User: The target is a BC1872 family protein from Paenibacillus: MTQTALTREQVLAMEPGNKLNAWVAWKVMGYSATDTSFNPHKGELYIRKLVKNASLGKLPNGVAIVEFAYMEMLPEFSENITAAWEVFTHFDMPLVQKMFDRDDRDYYICEIGPYRARGATAPEAICKAALLAVLDI
The starting binder is a nanobody: QVQLQESGGGLVQPGGSLRLSCAASGTTISDNNMGWYRQAPGKERELVASIFFFGGTKYAESVEGRFTISRDNVKNTLYLQMNSLKPEDTAMYYCRDEFTESWGQGTQVTVSS

Structure prediction before any mutation:
Amino acid sequence: MTQTALTREQVLAMEPGNKLNAWVAWKVMGYSATDTSFNPHKGELYIRKLVKNASLGKLPNGVAIVEFAYMEMLPEFSENITAAWEVFTHFDMPLVQKMFDRDDRDYYICEIGPYRARGATAPEAICKAALLAVLDI
Amino acid sequence: QVQLQESGGGLVQPGGSLRLSCAASGTTISDNNMGWYRQAPGKERELVASIFFFGGTKYAESVEGRFTISRDNVKNTLYLQMNSLKPEDTAMYYCRDEFTESWGQGTQVTVSS
């Protein structure tokens, strides 16, 4: 019933996708959770960005634009290696390795300080390790 | 055709507890960000607690540690567990579906000695 804290078990059990991406966005990459928007009809996750600057230009009627909001798709941190790399390089001296297990398929391990996570892909391992590290779990 | 119906309000003494419910139809609350708001007489409606589609939660400073937002995806129902209630928590409480911007009718919570 109550849900305010994310446990280690919950992090490790998450599938790559919108929920894991939203957690990473909020807890690791500094996005505001209130600015995230999930469109269930399209299955798409968006983030509202706000730019506040007196140099944003003017409307056609000459009125200055002092702030501007727009929507963009949230990076697919747990599914796309380019996006995951932004998460990876957020940390000092992270390590990700491809591993071979003769009884199992290849997998990846990401280590960030004392925190480590396994994933079927590098983006998954990176996102999970990052969450464990930031949440200290 | 989103409908939200709050219940569980009432009269309670300081230090008491209540659990508010918000039964939803026409929307799937686990897909949307949801919120509880309150409005005291003569004041503007204010956000009390949020639960995001991915499971994260956020609370107003005045209620953090005392209130807990949650949901039951099977029943499609949003909850607000309110503990250690104070007279200043007296207000009409509303649930809101942040995606559709739909409001419930509200349920009154009155905390008096």
Where do they meet?

Expert: On a patch of target helices, strands and loops. With each chain numbered sequentially, without antibody numbering, the binder's CDR2 residues Phe52, Phe53 and Phe54 cover target residues including Ala22, Trp23, Trp26, Ala33 and Phe38. CDR1 and CDR3 reach the target's stretch from Thr36 to His41. All structures and binding effects here are computed, and none has been tested experimentally.

User: Is the F52W+F54Y+G55H variant predicted to be a stronger binder?

Expert: No, weaker. In the starting design, our incumbent, Phe52 lies against target Ala33 and Thr34, Phe54 against Lys19, Ala22, Trp23 and Trp26, and Gly55 grazes Trp23. The variant cannot be placed reliably. All three substitutions add bulk to CDR2, but this round cannot separate their effects.

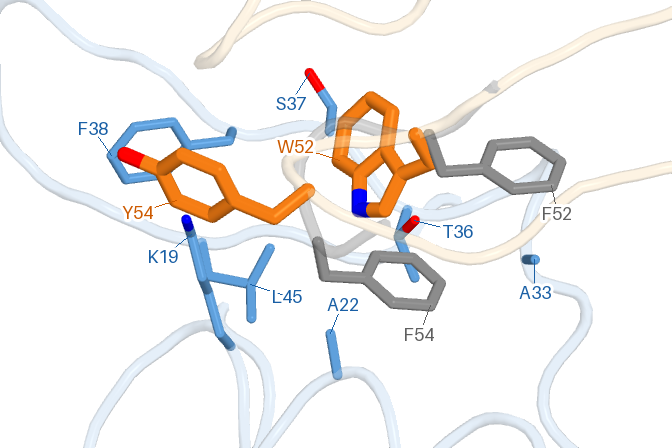
F54Y and F52W overlaid on the earlier pose near target Ala22, Ala33 and Phe38, with old side chains gray, new ones orange and target residues blue. These views use one predicted model apiece and draw its polar contacts as dashes; the text counts only contacts that most of the models share.

User: Say we engineer N33S into the binder. Predicted gain, loss, or no real change?

Expert: Loss. Asn33 in CDR1 hydrogen-bonds to the backbone of target Thr36, while the serine variant has no dependable pose. Serine is polar too, but may be too short to reach.

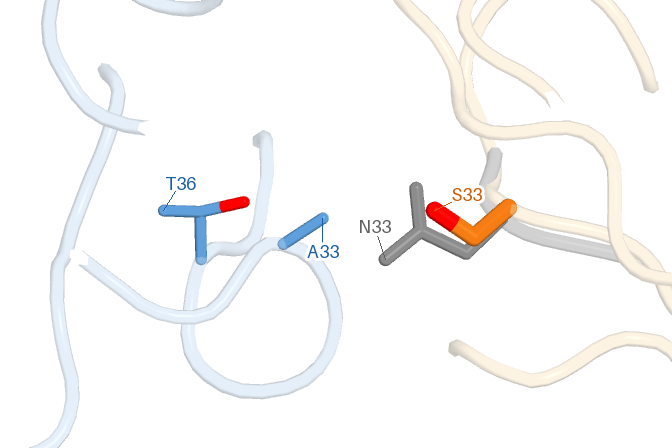
N33S beside target Ala33 and Thr36.

User: If we swap in D31P, is the binder expected to hold on any differently?

Expert: Yes, it is expected to lose hold. Asp31 rests against target Phe38 and Pro40; with proline, the placement becomes uncertain. Proline restricts the backbone and removes its amide hydrogen, which could distort CDR1.

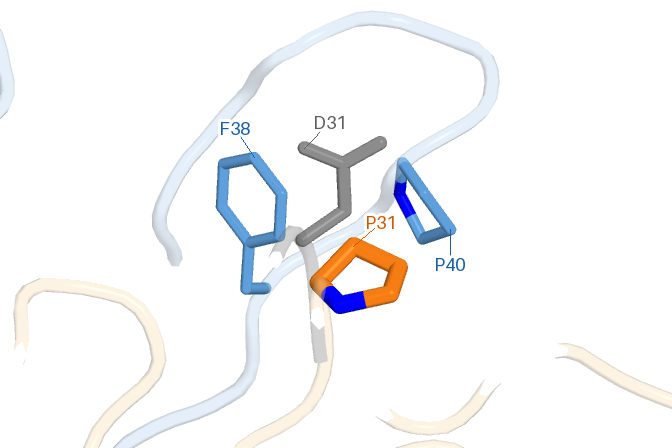
D31P beside target Phe38 and Pro40.

User: Where does T57Y stand against the incumbent in predicted binding?

Expert: Behind. Thr57 in CDR2 only brushes target Gln3, Thr4 and Trp26, and the tyrosine variant finds no convincing fit. A large ring may be hard to accommodate at this edge.

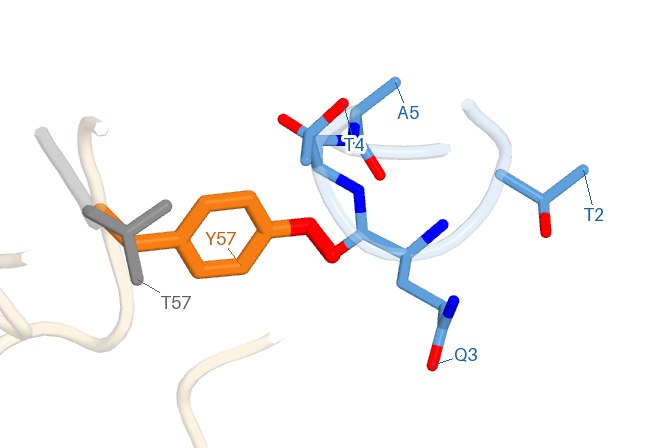
T57Y near target Thr2, Gln3, Thr4 and Ala5.

User: Does F53M make a stronger binder in the models?

Expert: No, a weaker one. Phe53 nestles among target Lys19, Ala22, Phe38 and Leu45, and methionine leaves the pose unresolved. A flexible hydrophobic chain probably fills this hollow less well than a flat, rigid ring.

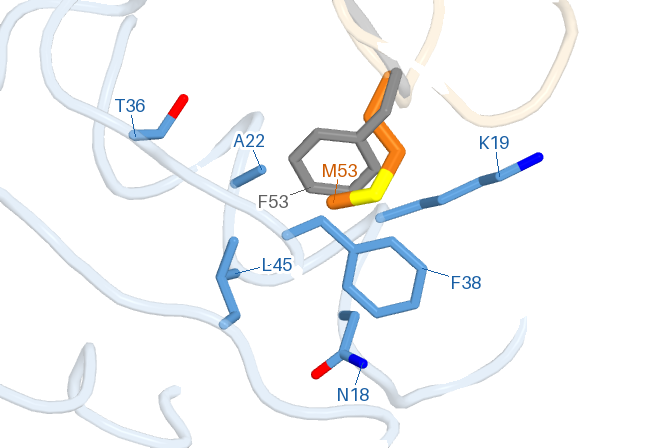
F53M overlaid on the earlier pose among target Lys19, Ala22, Phe38 and Leu45.

User: Suppose we introduce K58E. Is a gain, a loss or little change expected?

Expert: A gain, so this becomes the incumbent. Lys58, at the end of CDR2, hardly reaches target Thr34, whereas Glu58 lies against target Trp26. The shorter, acidic side chain seems to fit better beside the indole, although no salt bridge appears to explain a preference for negative charge.

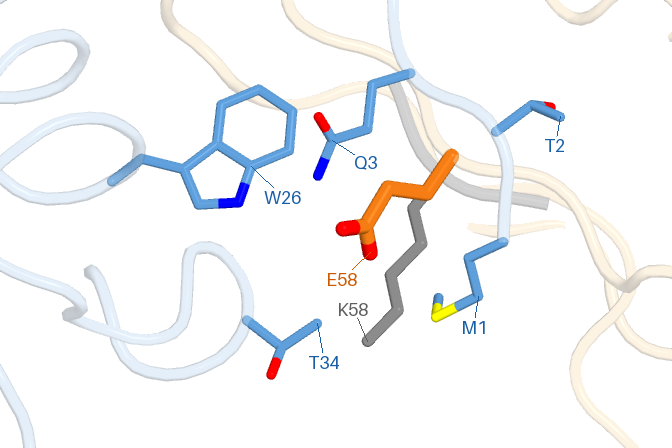
K58E near target Gln3, Trp26 and Thr34.

User: Would adding G56L change the predicted hold?

Expert: Yes, it loosens greatly. Gly56 skims target Thr4, Trp23 and Trp26, and the leucine variant has no trustworthy placement. CDR2 may need glycine's backbone freedom here, or simply lack room for a side chain.

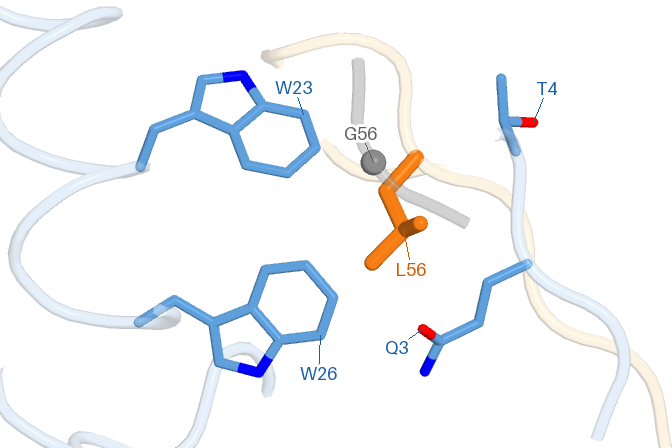
G56L near target Thr4, Trp23 and Trp26.

User: How does F99L compare with the incumbent in modeled binding?

Expert: About level, so Phe99 stays. This CDR3 ring leans on target Asn39 and Pro40, while leucine just grazes Ser37, and binder Asn33 loses its hydrogen bond to target Thr36. The contacts do not explain why those losses cost so little.

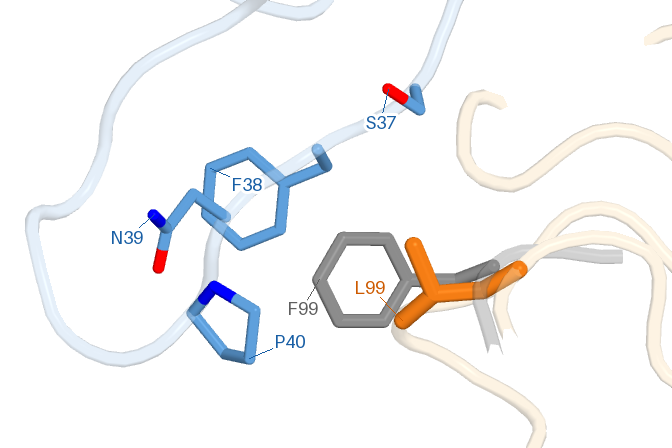
F99L beside target Ser37, Phe38, Asn39 and Pro40.

User: Is F52W alone predicted to bind more strongly than the incumbent?

Expert: Yes, and it is carried forward with K58E. Phe52 contacts target Trp26, Ala33 and Thr34; Trp52 keeps Trp26 and Ala33 and extends to Ala22, Ser32 and Thr36. The broader ring probably fills this surface better.

Its neighbors adjust too. Binder Glu58 gains a hydrogen bond to target Trp26, Asn33 settles against target Ala33, and framework Leu47 meets target Thr34. Hydrogen bonds from binder Asn33 to target Thr36 and from the binder's Phe54 backbone to target Trp23 disappear. In hindsight, the first round's loss likely involved F54Y, G55H or both.

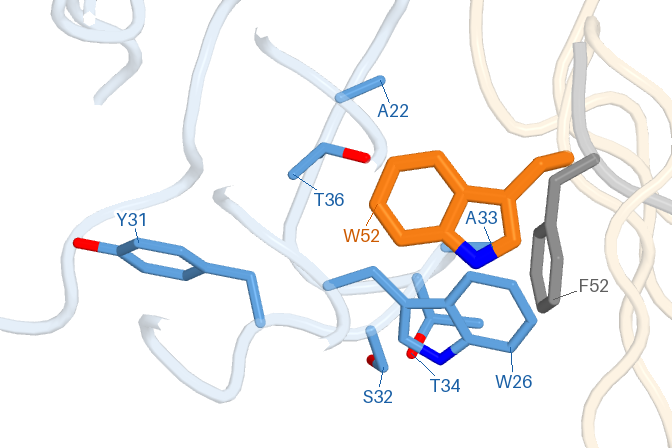
F52W among target Ala22, Trp26, Ser32, Ala33 and Thr36.

User: Say we build in S50G+T57I+E58S. Gain, loss, or no real change in the prediction?

Expert: A large loss. Glu58 hydrogen-bonds to target Trp26 and the Ala33 backbone and lies against Trp26 and Ser32; Ser58 merely brushes Met1 and Trp26. Gly50 gives up serine's faint contact with target Ala33 and Thr34, and Ile57 stays peripheral, as threonine was. Losing the glutamate's bonds is a plausible cause, but no substitution is isolated.

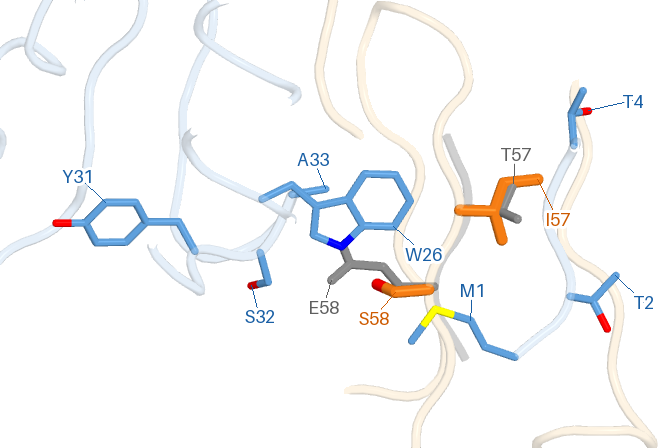
E58S and T57I near target Thr2, Trp26, Ser32 and Ala33.

User: If we swap in F99L now that Trp52 is present, does the expected hold differ?

Expert: Yes, it weakens, so Phe99 stays. The ring now spans target Phe38, Asn39 and Pro40, whereas leucine meets Ser37 and Asn39. Binder Asn33 regains its bond to the target's Thr36 backbone, apparently without compensating. The same substitution was neutral earlier, suggesting its effect depends on the surrounding residues.

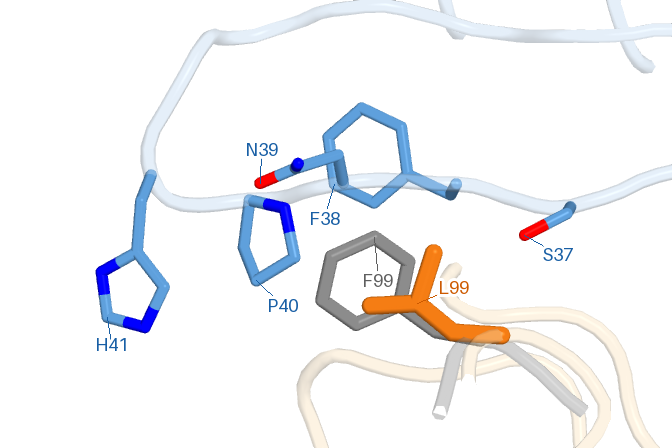
F99L beside target Ser37, Phe38, Asn39 and Pro40.

User: Where do the predictions put G55K relative to the incumbent?

Expert: Far behind. Gly55 has only a glancing contact with target Thr4, and the lysine variant yields no credible complex. So little contact suggests that glycine's role lies in shaping CDR2.

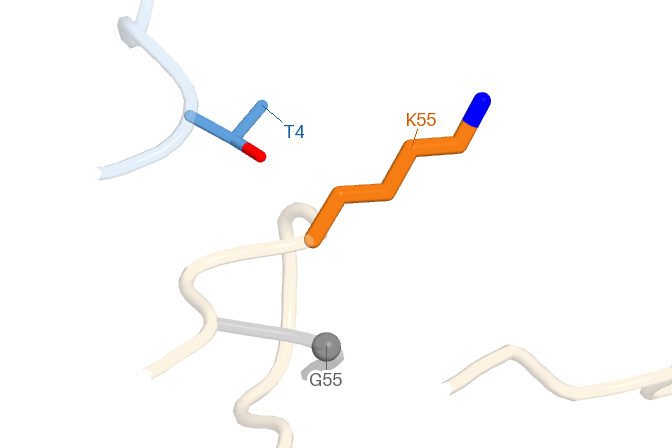
G55K near target Thr4.

User: Is the G55A variant expected to be a stronger binder?

Expert: No, a much weaker one. Alanine grazes target Thr4 just as glycine does, so the contacts offer no explanation. Since even a methyl group is costly, the turn may require backbone angles that favor glycine, which would fit the lysine and histidine variants too.

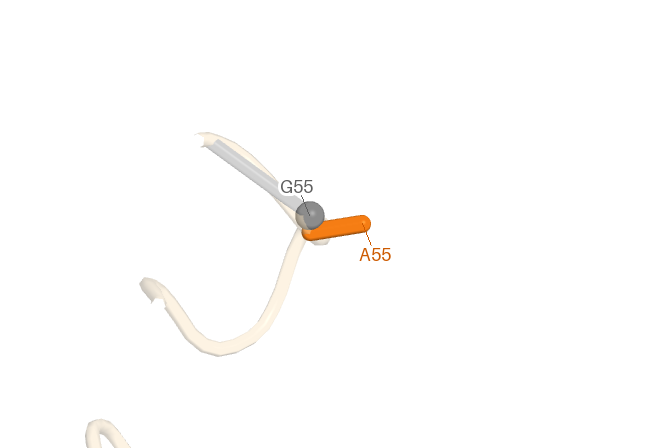
G55A, with no target residue close enough to be drawn.

User: Suppose we combine I29V+N32I+F99L. Predicted gain, loss, or no real change?

Expert: Gain, and all three enter the incumbent. In CDR1, position 29 makes no lasting target contact with either residue. Asn32 only skims target Phe38 and Pro40, but Ile32 sits against Pro40, a suitable nonpolar partner. Leu99 keeps target Asn39 while giving up Phe38 and Pro40.

Elsewhere, binder Asn33 recovers its bond to the target's Thr36 backbone, and binder Glu98 gains a salt bridge and a backbone hydrogen bond with target Arg48. F99L alone was unfavorable, so the CDR1 substitutions seem to matter, perhaps with Ile32 making up the lost Pro40 contact. Their individual shares remain unknown.

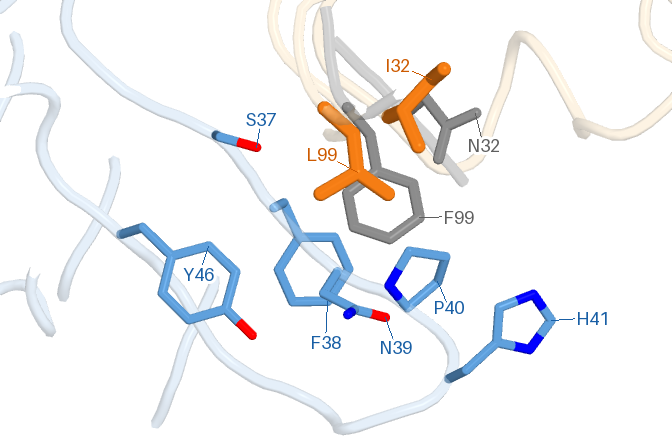
F99L and N32I near target Phe38, Asn39 and Pro40.

User: With F53R swapped in, is the modeled hold any different?

Expert: Yes, it is far weaker. Phe53 fits among target Asn18, Ala22, Phe38 and Leu45, and the arginine variant has no reliable pose. Placing a charge in this largely nonpolar hollow is probably costly. Together with the methionine result, that points to a preference for the ring.

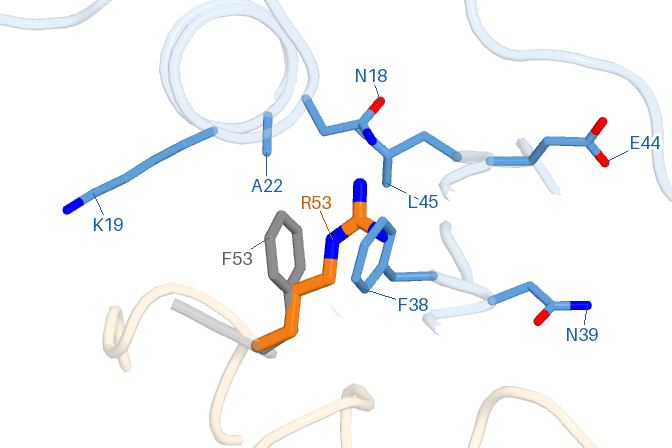
F53R overlaid on the earlier pose among target Asn18, Ala22, Phe38 and Leu45.

User: Which design is best overall?

Expert: The one carrying I29V+N32I+F52W+K58E+F99L. It is predicted to bind far better than the start, with a confidently modeled interface.
Its sequence is: QVQLQESGGGLVQPGGSLRLSCAASGTTVSDINMGWYRQAPGKERELVASIWFFGGTEYAESVEGRFTISRDNVKNTLYLQMNSLKPEDTAMYYCRDELTESWGQGTQVTVSS

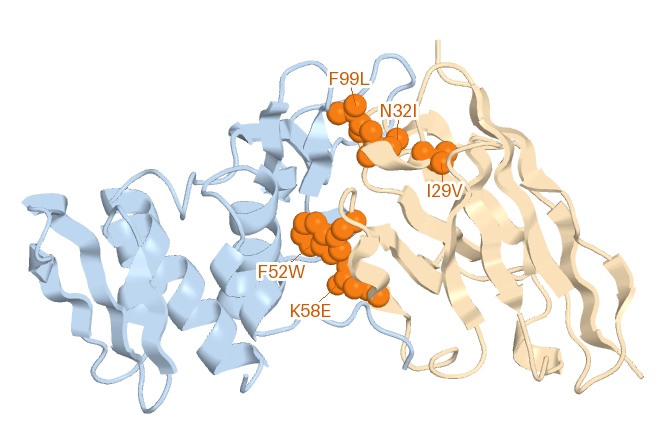
The final complex, with the target pale blue, the binder pale orange and side chains that differ from the start as orange spheres.

User: What does this target want from a binder?

Expert: The predictions favor an aromatic core in CDR2: Trp52 across target Ala22, Trp26 and Ala33, and Phe53 against target Phe38 and Leu45. Phe54 covers target Trp23 and Trp26, though it was never varied alone.

Around that core, they favor polar side chains long enough to reach their partners: Glu58 bonding to target Trp26 and the Ala33 backbone, and Asn33 to target Thr36. Binder Asp31 and Ile32 cover target Pro40, and Leu99 is favored only in company with Val29 and Ile32. Binder Glu98 and Glu101 form salt bridges with target Arg48, which also has binder Arg96 nearby, a possible repulsion; none of these was varied.

The predictions argue against replacing binder Gly55 or Gly56, placing tyrosine at 57 or proline at 31, shortening Asn33, or giving up the ring at 53.